An acyl carrier protein from Streptomycetaceae poses a mixed chemical problem: its binding site has exposed leucine and valine side chains set among aspartates and glutamates. A binder has to cover the nonpolar patch while accommodating negative charges that are costly to remove from water.

Target sequence: MERVYTHLVTLLGDKFEVAPELIRPDTTLGELDLDSLAVVELYVTLQEEWGVPLDDSAATAELTVDEVARSVAGLLAANGTPGDAAP

Starting design, a helical minibinder of 69 residues: QLEEARFKRFREFLREARKERDLYEEFFERAREFRRIAGKKGLSMEKREEILSELMREYAVKLKAKAAQ

Predicted complex (target, then binder):
């Protein structure tokens, strides 16, 4: 979760010019002025970088940053992500 | 819901566009410039998405032409 959230914040800053200090877990993508096409781009990028089948069929600007991170983290947990696995 | 077909088409576009970095970067820069202007003019999100979909279609044609080669 924390690792996914941090990556998401970095991605928003790098690709979408969102100032990271504006981003909180309860900030919506719409509050960051992301349109639905930017949201789809974000989801595709996350899918590829984390290697998860993230479902963007309901992706909207109403989603919070935390909800996006949870979606990715939930899929990673289902796959037994090495980064989250205890030794 | 009304956005589902648009999302599917845009998702497919992005997957292909990442294979053509120059076209992807050009599309992204034009979209970013438009978003900046649209925010200044106060355009609705619906209107922004309509125009961005048109821009996506322009680049989808360019990508398709390259893929056919």
């Amino acid at each position: 979760m924390e690792r996914v959230y941090t990556h998401l914040v970095t991605l928003l800053g790098d690709k979408f010019e969102v100032a990271p200090e504006l981003i909180r877990p309860d900030t919506t993508l719409g509050e960051l002025d992301l349109d639905s096409l930017a949201v789809v781009e974000l989801y595709v990028t996350l899918q590829e970088e984390w290697g998860v089948p993230l479902d963007d069929s309901a992706a909207t600007a109403e989603l919070t940053v935390d909800e996006v991170a949870r979606s990715v983290a939930g899929l990673l947990a289902a796959n037994g992500t090495p980064g989250d696995a205890a030794p | 819901q009304l956005e589902e077909a648009r999302f599917k088409r845009f998702r497919e576009f992005l997957r292909e566009a990442r294979k053509e970095r120059d076209l992807y970067e050009e599309f992204f820069e034009r979209a970013r410039e438009f978003r900046r202007i649209a925010g200044k003019k106060g355009l609705s999100m619906e209107k922004r998405e309509e125009i961005l979909s048109e821009l996506m279609r322009e680049y989808a044609v360019k990508l398709k032409a390259k893929a056919a080669q």

All structures and binding effects described here are computed estimates that only experiments could confirm. Each variant is made from, and compared with, the best design so far, called the working design.

## R18Y

Q: What happens when R18Y puts an aromatic ring on the binder's first helix?

A: Predicted binding stays about the same, and the change is not kept. R18 has no steady target partner in the starting model, whereas Y18 rests against target E48. Elsewhere, binder F28 loses touch with target E41 and binder L52 with target D35, which may offset the gain.

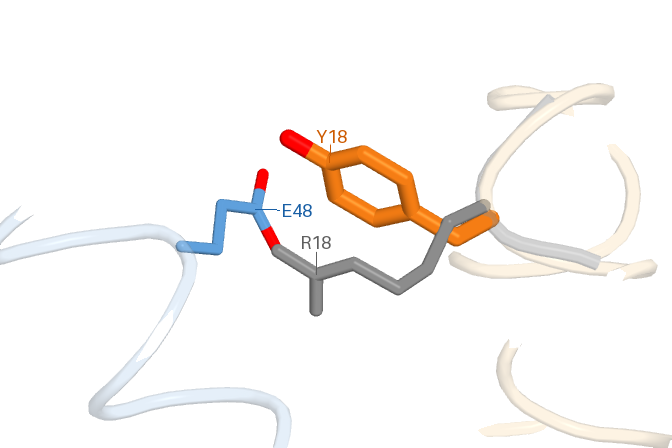
R18Y beside target E48, with the old binder overlaid on the new pose, the old side chain in gray, the new one in orange and the target residue in blue. Throughout, dashed lines are the polar contacts of just the one model drawn; the text counts only contacts that most of the models share.

## Y24E

Q: How does Y24E, in the binder's second helix, affect the model?

A: The calculation has no real preference, so Y24 stays. The tyrosine makes no lasting contact with the target, and the glutamate lands near the like charge of target E48. New contacts elsewhere, including binder F7 against target V39, may balance any repulsion.

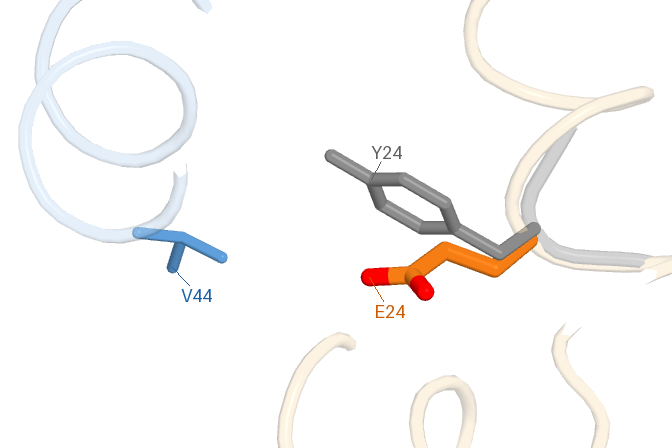
Y24E with target V44, the old binder superimposed on the new pose.

## F28L

Q: What follows when F28L trades a ring for a branched chain in the second helix?

A: The modelled interface improves, and F28L enters the working design. Both side chains lie against target E41, but with leucine present, binder F7 reaches target V39 and binder L14 reaches target L37. The smaller residue may let the first helix settle onto the nonpolar patch, even though binder R32 now sits near the positive charge of target K15.

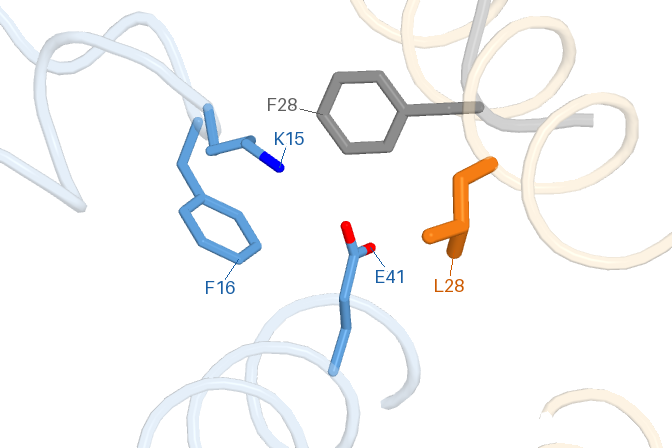
F28L among target K15, F16 and E41.

## R32Y

Q: How does the second helix respond to R32Y?

A: This change is predicted to weaken binding and is dropped. It removes the like-charge pairing of binder R32 with target K15, but the tyrosine only grazes target K15 and E17. Binder F7 also loses its contact with target V40, as binder R36 does with target E17, and these losses probably outweigh any electrostatic relief.

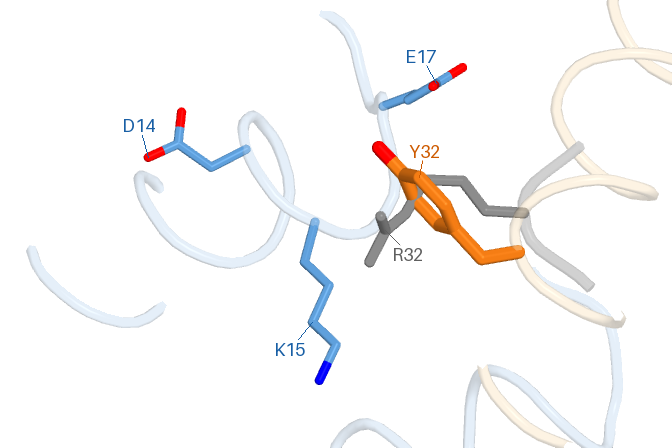
R32Y near target D14, K15 and E17.

## L14K and R15K

Q: What do L14K and R15K do together in the first helix?

A: They are expected to reduce affinity sharply, and neither is kept. In the working design, L14 covers target L37, V40 and E41, while binder R15 forms a salt bridge with target D56. The variant cannot be placed reliably on the target, so its contacts are unknown. Burying a lysine charge against the nonpolar patch is a plausible cause, but the changes are not tested separately.

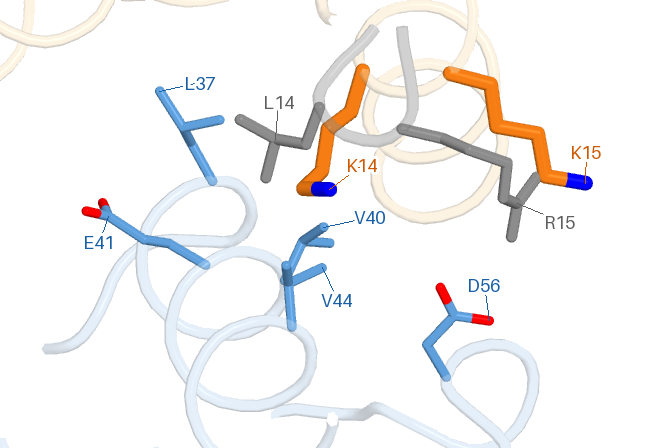
L14K and R15K with target L37, V40, E41, V44 and D56.

## R11E and R36I

Q: What is the effect of R11E in the first helix combined with R36I in the second?

A: The pair is disfavored by the calculation, so both arginines remain. Binder R11 lies along target V40, D56 and S57, whereas E11 loses V40 and brings a negative charge close to D56. Binder I36 still touches target E17 but cannot reproduce the arginine's salt bridge to it. Binder R32 takes up that pairing, apparently without making up the difference. Either change could be responsible.

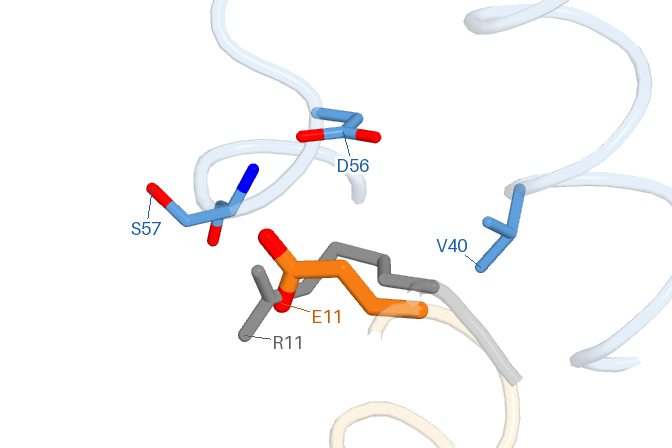
R11E beside target V40, D56 and S57.

## F10A

Q: What happens when F10A cuts a first-helix side chain down to a methyl group?

A: F10A is predicted to strengthen binding and is carried forward. The phenylalanine meets target S36 and L37, while the alanine sits against target L37 and V40. Alanine suits a helix, and its small size may fit better where the two proteins approach closely.

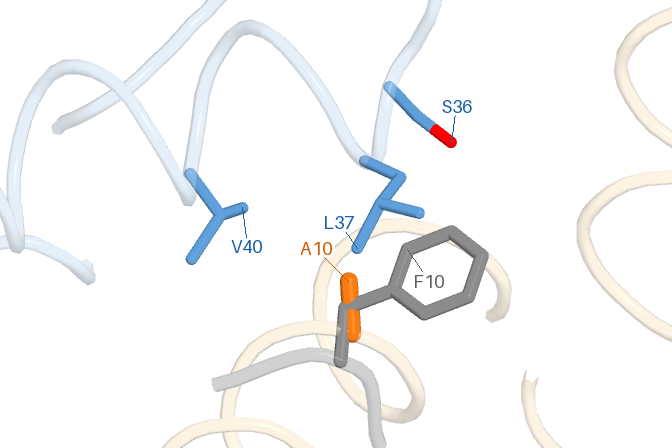
F10A facing target S36, L37 and V40.

## L52K

Q: How does L52K, in the third helix, fare?

A: The modelled interface deteriorates, and L52 is retained. The leucine rests on target D35 and L37; the lysine keeps the L37 contact and forms a salt bridge with D35. Meanwhile, binder R35 loses its own bridge to target D35, and binder R48 loses its bridge to target D33. The added charge seems to compete with existing pairings.

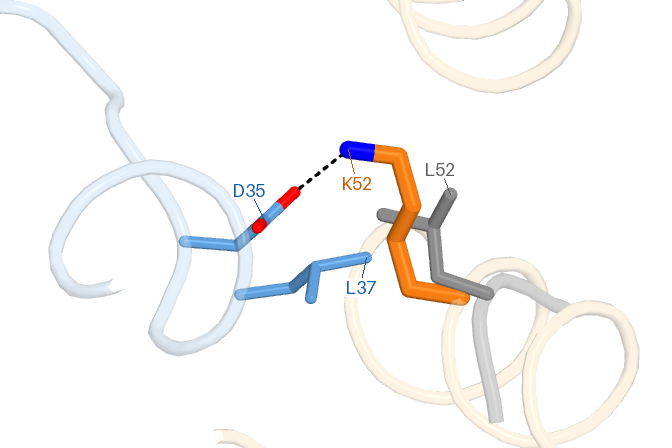
L52K next to target D35 and L37.

## Q1S and S53E

Q: What comes of Q1S at the binder's N terminus together with S53E in the third helix?

A: The calculation favors this variant, and both changes join the working design. Neither position holds a steady target contact before or after, and binder R48 loses a hydrogen bond to the backbone of target D33. The contacts do not explain the gain, and neither change can be credited alone.

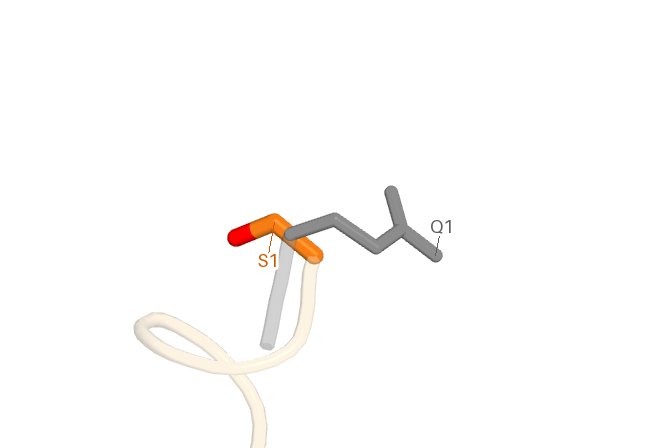
Q1S, with no target residue near enough to be drawn.

## R35H

Q: What does R35H do in the second helix?

A: It is predicted to impair binding severely and is set aside. Binder R35 forms salt bridges with target D35 and E41 while lying across target A38. Histidine, shorter and mostly uncharged at neutral pH, merely brushes target F16 and D33. It probably lacks both the reach and the charge to link the acidic groups.

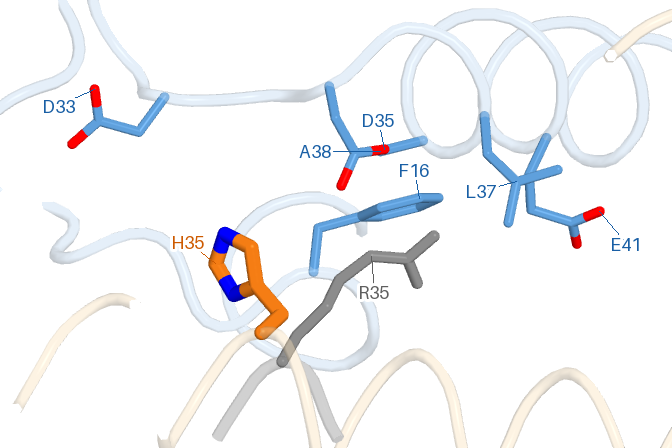
R35H amid target F16, D33, D35, A38 and E41.

## R35Y

Q: And what about R35Y at the same position?

A: Expected affinity again falls steeply, so R35 stays. The tyrosine fits against target F16, E17 and A38 and donates a hydrogen bond to target E41. However, the arginine's salt bridges are gone, along with the one between binder R48 and target D33. Together with R35H, this suggests that packing and hydrogen bonding cannot replace a well-placed positive charge here.

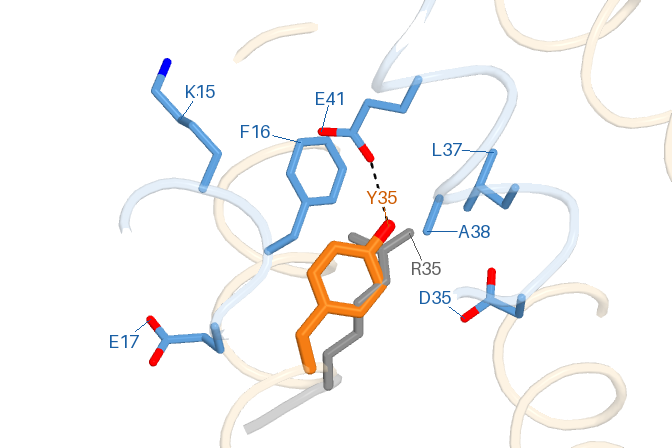
R35Y with target F16, E17, D35, A38 and E41.

## F7D

Q: How does the design respond to F7D in the first helix?

A: Binding is predicted to weaken, and the change is not adopted. Binder F7 spreads over target S36, V39, V40 and T60, whereas aspartate makes only glancing contact with target S36, V40 and A59. A short, charged side chain is probably a poor cover for the valines.

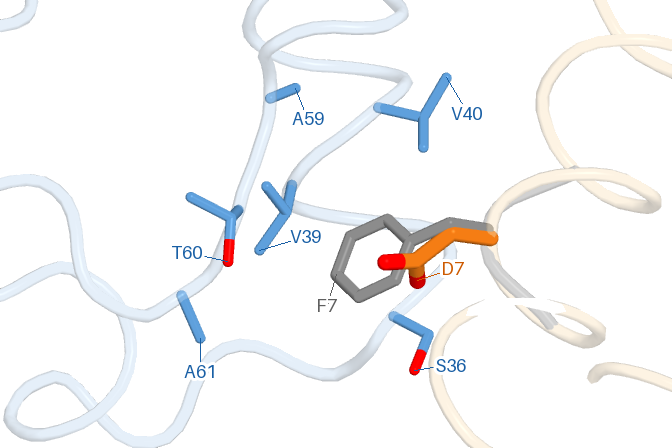
F7D near target S36, V39, V40, A59 and T60.

## L28F

Q: What happens when L28F returns phenylalanine to the second helix?

A: The reversal is disfavored by the calculation, so leucine remains. Binder L28 touches target E41, and the ring adds target K15 and F16. Yet binder R18 no longer packs against target E48, and binder R48 loses its salt bridge to target D33. As in the earlier comparison, bulk here appears to cost contacts elsewhere.

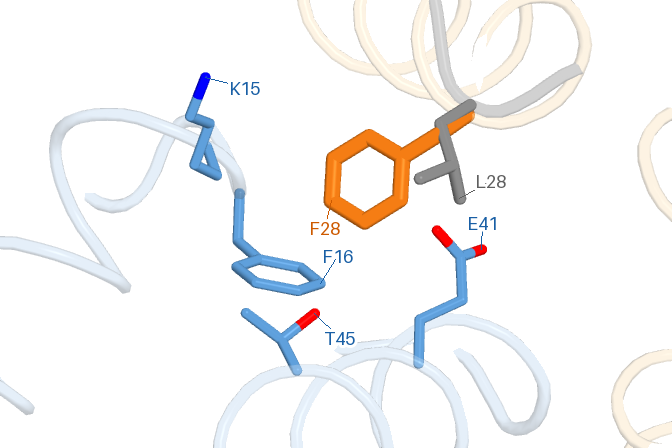
L28F among target K15, F16, E41 and T45.

## A10F

Q: How does A10F, which restores the starting residue in the first helix, compare?

A: The modelled interface deteriorates greatly, and A10 is kept. Contact shifts from target L37 and V40 back to S36 and L37, and binder R6 now also meets target S36. Both directions of this swap suggest that a ring interferes with the close seating of the helix.

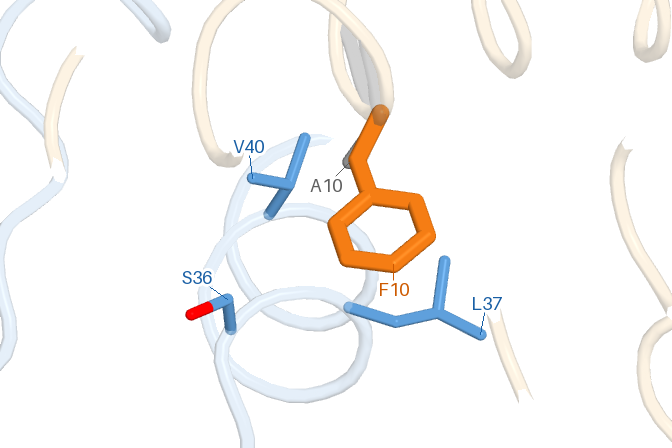
A10F facing target S36, L37 and V40.

## K47E

Q: What does the charge reversal K47E do in the third helix?

A: Predicted affinity is essentially unchanged, and the working design keeps K47. Neither lysine nor glutamate engages the target steadily here, which probably explains why the charge matters so little.

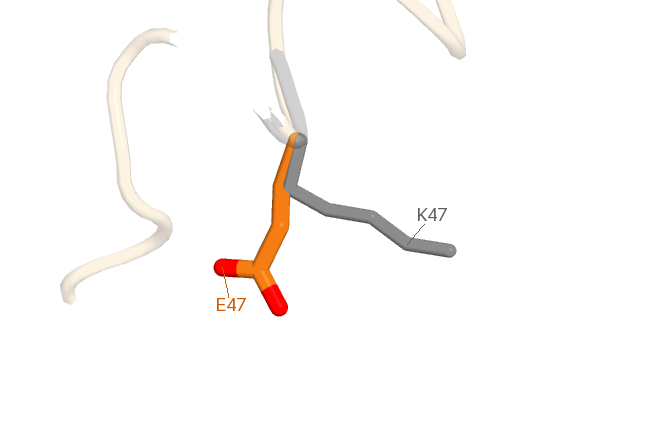
K47E, with no target residue close enough to show.

## R18N and E49H

Q: What results from R18N in the first helix with E49H in the third?

A: The combination is expected to reduce affinity and is not carried forward. In this working design, R18 lies against target V44, hydrogen-bonds to target Q47 and forms a salt bridge with target E48. Asparagine offers only a hydrogen bond to E48. Binder H49 preserves the glutamate's hydrogen bonds to the side chain and backbone of target S36 and avoids its like-charge pairing with target D35, though packing against S36 is lost. Binder L14 also parts from target V44, and binder R48 loses its bridge to target D33. The shorter reach at position 18 may matter, but the separate effects are unresolved.

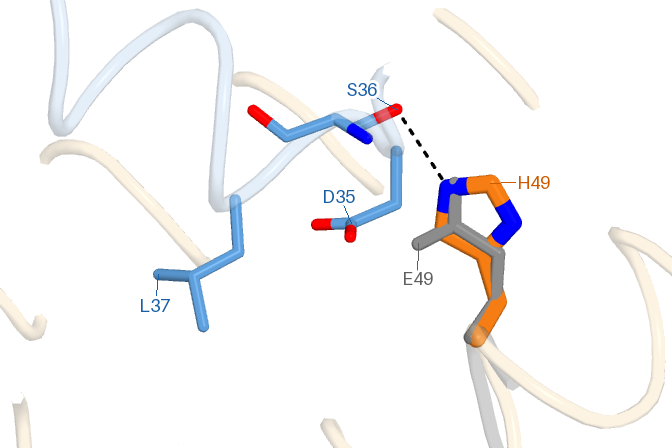
E49H beside target D35, S36 and L37.

## The final design

The best design of the series carries Q1S, F10A, F28L and S53E. The calculation favors it over the start by a wide margin, and its interface is predicted with confidence.

Final sequence: SLEEARFKRAREFLREARKERDLYEEFLERAREFRRIAGKKGLSMEKREEILEELMREYAVKLKAKAAQ

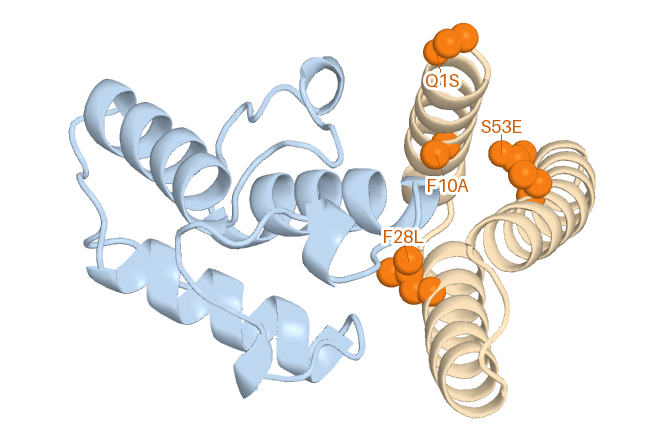
The final complex, with the target in pale blue, the binder in pale orange and the side chains that differ from the start as orange spheres.

## What this target wants

The predictions favor a closely fitted nonpolar center over target L37, V39, V40 and V44. Binder F7 and L14 supply large hydrophobic side chains, and binder F27, L52 and M56 gather around target L37. Size matters as well: alanine is preferred to phenylalanine at binder position 10, and leucine to phenylalanine at 28.

Around that center, the models favor long, positive side chains that reach the target's acids. The clearest case is binder R35, between target D35 and E41. Binder R48 pairs with target D33, binder R18 and R21 pair with target E48, and binder R11 and R36 lie by target D56 and E17 respectively, though their individual contributions are not isolated. Binder E49 adds hydrogen bonds to target S36.

The predictions argue against charges at the nonpolar binder positions 7, 52 and probably 14, against bulky rings at 10 and 28, and against exchanging binder R32 or R35 for an aromatic residue. A new local contact appears worthwhile only if the surrounding packing and salt bridges largely survive it.